Interviewer: The target is a bacterial DUF6950 domain-containing protein: MKRLTTWTQQLTQFITGKKHQPFEWGVNDCCLFAADAVLAITGEDPAIQFRNRYSTRLGAARVLKNEGHDNIESAITAMLGEPVPRLSVRRGDVVLVDLNGDMTAGIMFGQVLAPGEQGIATVSPLDITTVWRVG

The starting minibinder is: MSEIIKKLIEILKEFKSADPDEYAERFLQFAKLIFGDDYKEVVKLLNNNPEFNEEFGEIRPALIRKVLEEEKEEEE

This is the structural model for those sequences.
């Protein structure tokens, strides 16, 4: 997939529009938030086969298993390709972060962006474990 | 700060390049992205770290040169 020529504007508009939208399984969880950002900056939806198929944490895990994935890292790799070195990360790339053993997907923006209870939360980019290049 | 430097060294180990200038440029882009205006201080601390100097000493001159080049451009 390729980034739109307007991708920087699209990413900023996406972040602004999501600023106060809370985390919700099957609607705005960490994977769907990242997929929505990818859709905004490329025009392609990497999560199309997962949308509207779950509404709980256990439901999400079941859908991943049914698609042949034991974890979100495997699923994101299937959608976006092989990871790149962390040193190569760019604004707008999809990342995986380790939050005290909880692996969370996010979007690189300088800080890592992910949905929190009251809207977009930030995570330290030093806790990134995996980077997928978007575009 | 010591933990930050250790994490940076581990991130540097993933990127494989035989060209010190490519390594330095990639690291500076990364440091600017995540540390913003503080990136020069981070480079200074890294260059004084014994583990970095032992494992990545060949990129140290390129890092210094690129920082100095950016300071000259900022004066213009």
């Amino acid at each position: 997939m390729k980034r739109l020529t307007t991708w920087t504007q699209q990413l900023t508009q996406f972040i602004t529009g999501k600023k106060h939208q809370p985390f919700e399984w099957g609607v705005n969880d960490c994977c769907l938030f990242a997929a929505d950002a990818v859709l905004a900056i490329t025009g392609e939806d990497p999560a199309i086969q997962f949308r509207n198929r779950y509404s709980t944490r256990l439901g999400a895990a079941r859908v991943l298993k049914n698609e042949g994935h034991d974890n979100i890292e495997s699923a994101i790799t299937a959608m976006l390709g092989e990871p790149v070195p962390r040193l190569s990360v760019r604004r707008g790339d999809v990342v995986l972060v380790d939050l005290n053993g909880d692996m969370t997907a996010g979007i690189m923006f300088g800080q890592v962006l992910a949905p929190g209870e009251q809207g977009i939360a930030t995570v330290s980019p030093l806790d990134i474990t995996t980077v997928w290049r978007v575009g | 700060m010591s933990e930050i430097i250790k994490k940076l060294i581990e991130i540097l180990k993933e990127f494989k390049s035989a060209d010190p200038d490519e390594y330095a440029e990639r690291f500076l882009q990364f440091a600017k992205l995540i540390f913003g205006d503080d990136y020069k201080e981070v480079v200074k601390l890294l260059n004084n770290n014994p583990e970095f100097n032992e494992e990545f000493g060949e990129i140290r001159p390129a890092l210094i040169r690129k920082v100095l080049e950016e300071e000259k451009e900022e004066e213009e």

Designer: Every structure here, and every gain, loss or tie, is a computed estimate rather than a measurement.

Interviewer: The first step is L12K, in the binder's first helix. Better, worse or a tie?

Designer: Far worse, by prediction. Leu12 rests against the target's Leu87, whereas the lysine variant has no reliable placement on the target. A charge probably suits this nonpolar contact poorly.

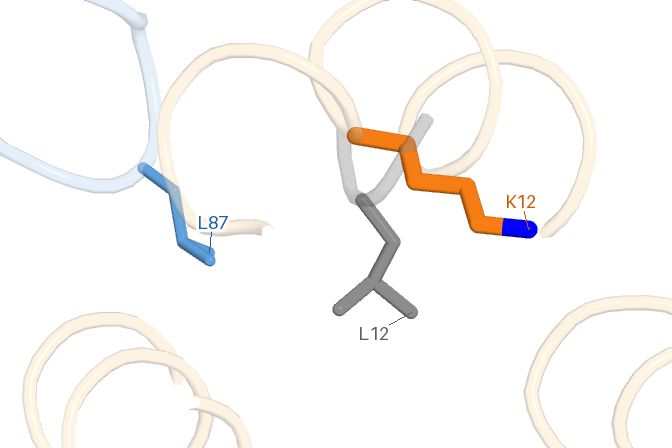
L12K near the target's Leu87, overlaid on the earlier pose, with the old side chain gray, the new one orange and target residues blue. Each close-up shows one of several predicted models, with close polar atoms joined by dashes; some don't hold up in repeat predictions, and the text doesn't count them.

Interviewer: Does I59V, in the fourth helix, improve the fit?

Designer: Yes, predicted binding improves, and this becomes the working design. Neither side chain keeps contact with the target. Elsewhere, the binder's Leu33 gains the target's Arg91 and its Ile34 loses the target's Leu126, but these shifts don't clearly explain the gain.

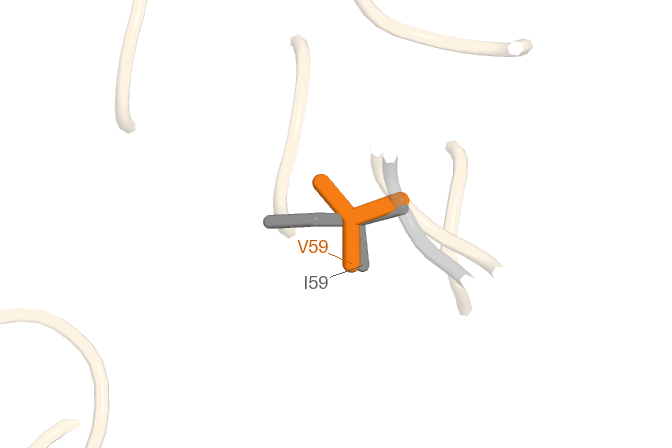
I59V, with no target residue close enough to draw.

Interviewer: Do I4S, E10R, L12Y and L33N together make the association less stable?

Designer: Yes, much less in the prediction, with no credible docking. On the target, Ile4 had touched Leu126, Glu10 had grazed Arg86, Leu12 had met Leu87, and Leu33 had nestled among Val89, Arg90, Arg91, Met108 and Gly110. Polar replacements at 4 and 33 may sacrifice packing, and Arg10 may repel the target's arginine, but their effects can't be separated.

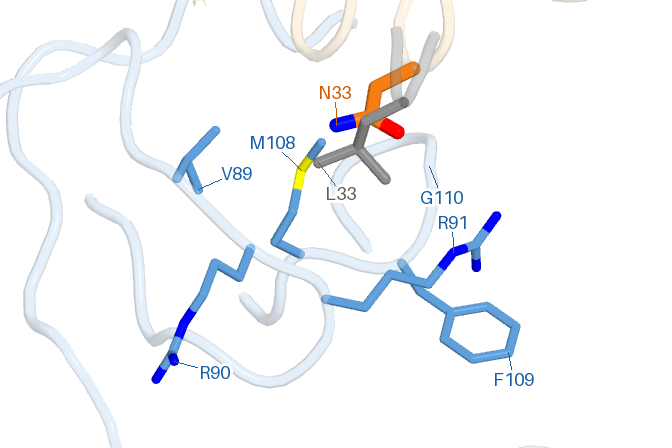
L33N beside the target's Val89, Arg90, Arg91, Met108, Phe109 and Gly110.

Interviewer: Is the binder worse after L8M, in the first helix?

Designer: Yes, it is predicted to bind worse. Leucine and methionine both just brush the target's Leu126, but the binder's Phe27 loses its contact with the target's Leu87. The longer, flexible methionine may disturb how the binder's helices sit together.

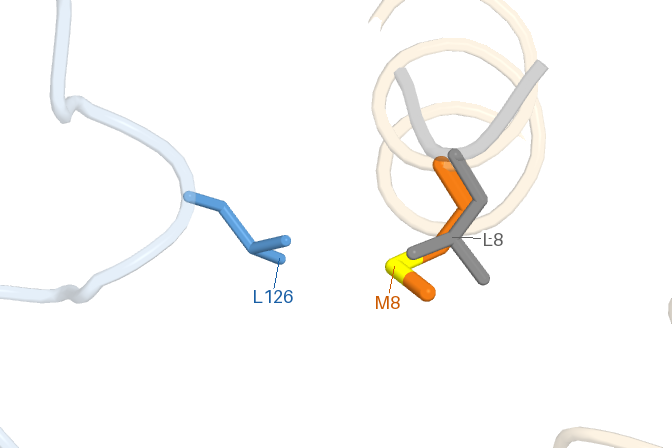
L8M near the target's Leu126.

Interviewer: Is E14D with F27M a downgrade from the working design?

Designer: Yes, a predicted downgrade. Asp14 keeps the salt bridge to the target's Arg86 but lacks Glu14's hydrogen bond to that residue's backbone, perhaps because it is shorter. Met27, in the second helix, only skims the target's Leu87, which Phe27 pressed against. The binder's Ile11 also trades Leu87 for Leu126, and a new backbone hydrogen bond between its Glu10 and Arg86 apparently doesn't compensate.

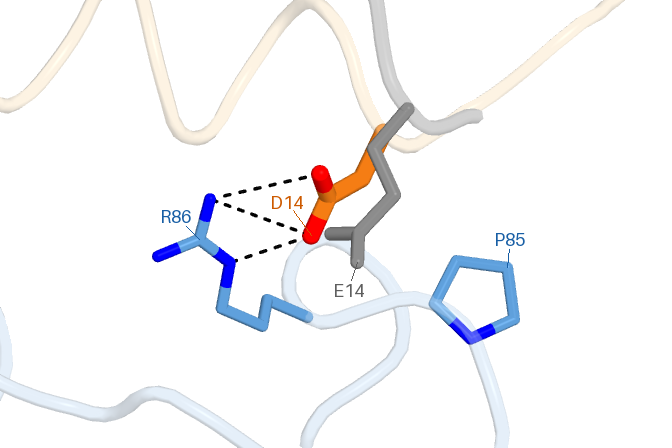
E14D beside the target's Pro85 and Arg86.

Interviewer: Briefly, what do I11F and R26E do to binding?

Designer: They improve it in the prediction, and both enter the working design. Ile11 lay against the target's Arg86 and Leu87, while the larger Phe11 spans Arg86 and Leu126. In the second helix, Glu26 retains Arg26's contact with Leu87 and adds packing and a hydrogen bond with the target's Ser88. An acid plausibly suits this arginine-rich surface, though either substitution could be responsible.

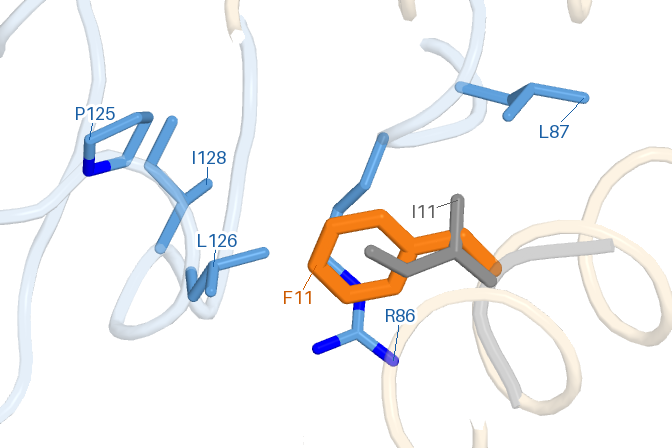
I11F among the target's Arg86, Leu87, Pro125, Leu126 and Ile128.

Interviewer: How would you label F11G with V43A?

Designer: Far worse, as computed, and no dependable complex emerges. Glycine removes the ring that lay across the target's Arg86 and Leu126, and it tends to weaken helices. Val43, in the third helix, had no lasting target contact, although shrinking it could affect the fold.

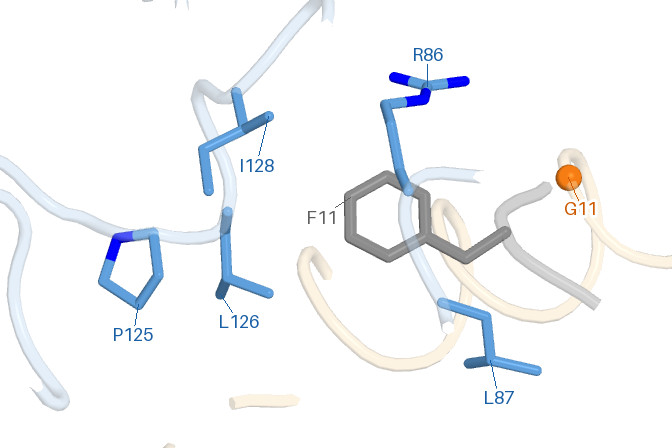
F11G overlaid on the earlier pose, near the target's Arg86, Leu87, Pro125, Leu126 and Ile128.

Interviewer: Do K7L, F11L, F30Y and L33R make a better match to the target?

Designer: No, predicted binding worsens sharply, leaving the pose uncertain. On the target, Lys7 had touched Leu126, Phe11 had covered Arg86 and Leu126, and Phe30 had met Leu87 and Val89. Tyrosine brings a hydroxyl to that last, greasy pair, while Arg33 puts a positive charge where leucine adjoined the target's Arg90. Either might hurt, as might losing the ring at 11.

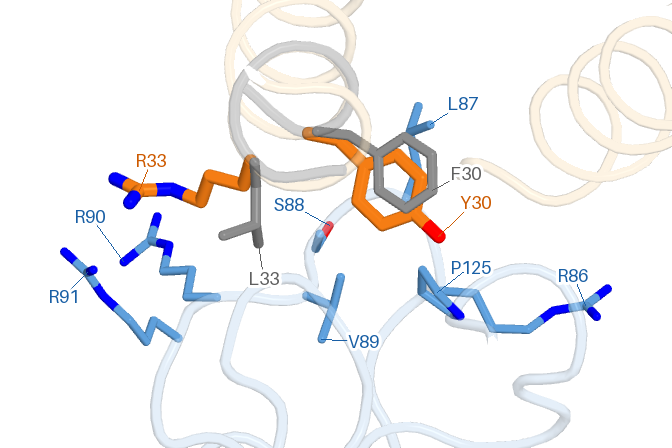
L33R and F30Y overlaid on the earlier pose, with the target's Arg86 through Arg91 and Pro125.

Interviewer: Do I4M, F11L, E14Q and E26R destabilize the complex?

Designer: Yes, it is expected to be far less stable, and its arrangement is unresolved. Gln14 lacks the charge that paired Glu14 with the target's Arg86, and Arg26 replaces the glutamate bonded to the target's Ser88. Both side chains at 4 and 11, which met Leu126, also change shape. The lost acids are plausible causes, but neither is tested alone.

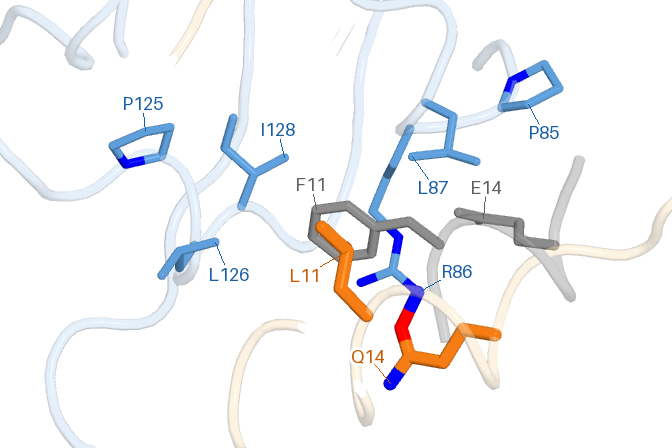
F11L and E14Q near the target's Pro85, Arg86, Leu87, Pro125, Leu126 and Ile128.

Interviewer: Does I4E alone leave a poorer binder?

Designer: Yes, a far poorer one by prediction, with no trustworthy bound position. Ile4 gave the target's Leu126 a hydrophobic partner. Glutamate probably resists being buried there, and the target's neighboring Asp127 might repel it.

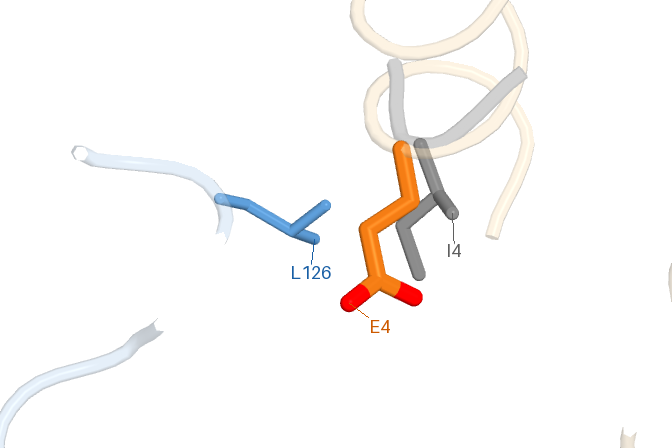
I4E overlaid on the earlier pose, beside the target's Leu126.

Interviewer: Should K7E, F11M, F27Y and F30Y count as a downgrade?

Designer: Yes, a large predicted one, without a convincing binding mode. Lys7 and Phe11 had both leaned on the target's Leu126, Phe27 on Leu87, and Phe30 on Leu87 and Val89. Adding an acid and hydroxyls to these nonpolar contacts while removing a ring could cost packing in several places.

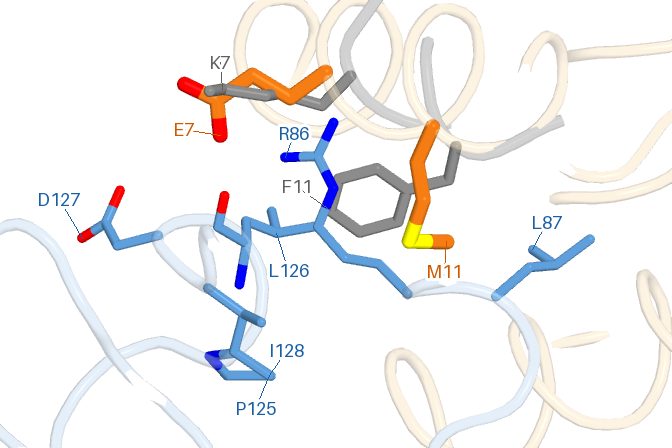
F11M and K7E overlaid on the earlier pose, with the target's Arg86, Leu87 and Pro125 through Ile128.

Interviewer: What about F11S, E14D, E26P and I34E?

Designer: They badly impair modelled binding, and the binder finds no definite seat. Serine can't cover the target's Arg86 and Leu126 as Phe11 did, and aspartate shortens the reach toward Arg86. Proline gives up the side-chain hydrogen bond to the target's Ser88 and may kink the second helix. Glu34 puts charge where isoleucine met the target's Pro125. Any of these could contribute.

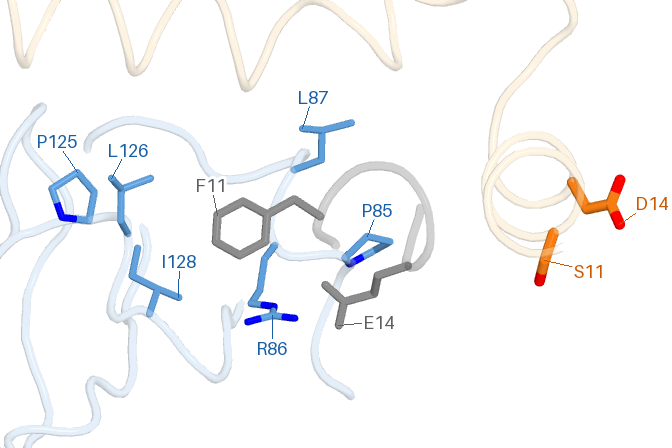
F11S and E14D overlaid on the earlier pose, near the target's Pro85, Arg86, Leu87, Pro125, Leu126 and Ile128.

Interviewer: Is E76Q better, worse or a tie?

Designer: A predicted tie, so the working design stays. The binder's terminal residue has no persistent target contact in either form, so its charge probably matters little.

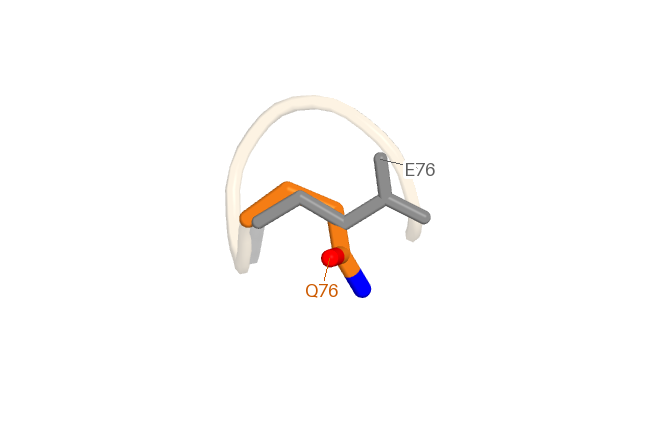
E76Q, with no target residue within drawing range.

Interviewer: Do E3Y, I34V, N47I and E75N improve complementarity?

Designer: Yes, predicted binding improves, and all join the working design. Glu3 had no regular partner, but Tyr3 lays its ring against the target's Leu126 and hydrogen-bonds to its Asp127. Val34 preserves isoleucine's contact with the target's Pro125, while positions 47 and 75 remain off the interface. The binder's Glu10 also gains a salt bridge to Arg86. Tyrosine is an appealing explanation, but its contribution isn't isolated.

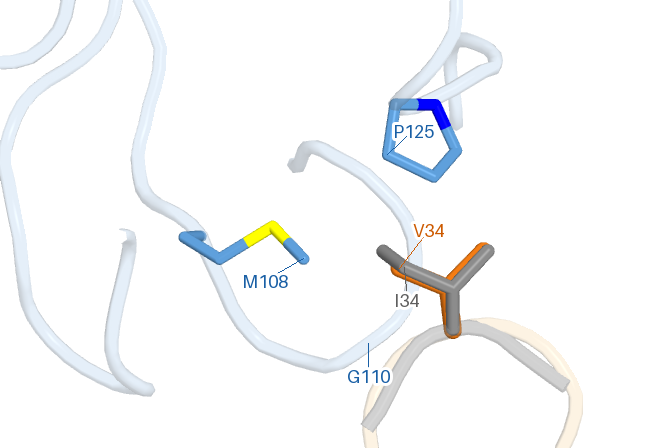
I34V near the target's Met108, Gly110 and Pro125.

Interviewer: Do F27V and F30W loosen the association?

Designer: Yes, greatly in the prediction, and no well-defined complex remains. Both phenylalanines had contacted the target's Leu87, with Phe30 also reaching Val89. Valine may leave a gap and tryptophan may crowd its neighbors, which suggests that shape matters as well as hydrophobicity.

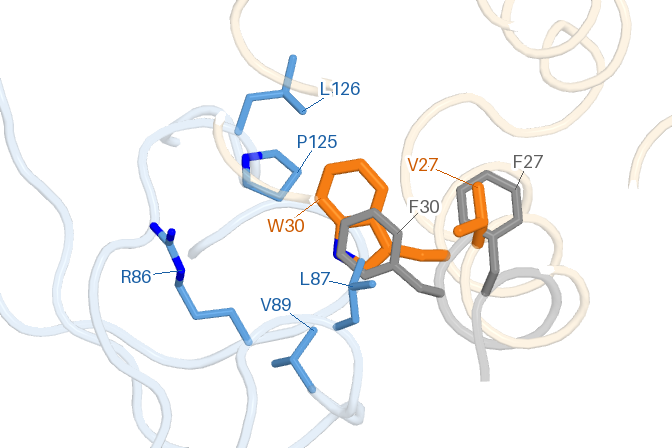
F30W and F27V near the target's Arg86, Leu87, Val89, Pro125 and Leu126.

Interviewer: Is the binder any worse with K6A and K40R?

Designer: No, it is predicted to bind about the same, and neither is kept. These positions, in the first and third helices, don't consistently touch the target before or after.

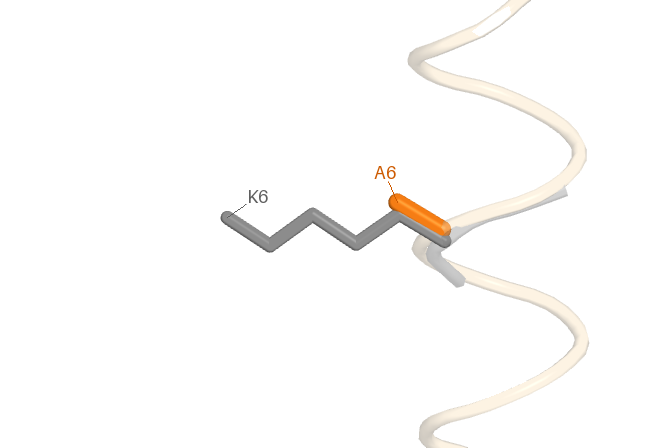
K6A, with no target residue near enough to show.

Interviewer: Which design comes out best overall?

Designer: The one carrying E3Y, I11F, R26E, I34V, N47I, I59V and E75N. It is predicted to bind far better than the start, with a confidently modelled interface.

Its sequence is: MSYIIKKLIEFLKEFKSADPDEYAEEFLQFAKLVFGDDYKEVVKLLINNPEFNEEFGEVRPALIRKVLEEEKEENE

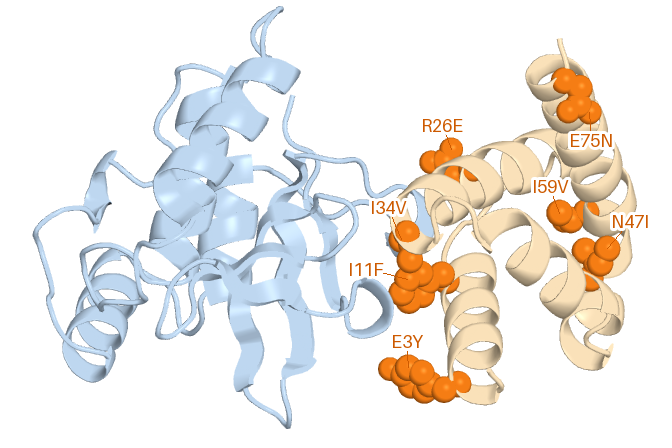
The final complex, with the target pale blue, the binder pale orange and side chains that differ from the start as orange spheres.

Interviewer: What does this target want from a binder?

Designer: The predictions favor nonpolar coverage from the first two helices. The binder's Phe11, Phe15, Phe27 and Phe30 surround the target's Leu87, while Tyr3, Ile4, Lys7 and Phe11 meet its Leu126. The binder's Leu33 fits by the target's Val89 and Met108, and its Val34 by Pro125.

Around that packing, they favor well-placed polar groups: Glu10 and Glu14 pairing with the target's Arg86, Glu26 bonding to its Ser88, Gln29 to its Val89 backbone, and Tyr3 to its Asp127.

The clearest things to avoid are glutamate at binder position 4, lysine at 12 and methionine at 8, each unfavorable alone. On the weaker evidence of combined substitutions, the predictions also discourage replacing the phenylalanines at 11, 27 and 30, shortening or neutralizing Glu14, and making position 33 polar or charged.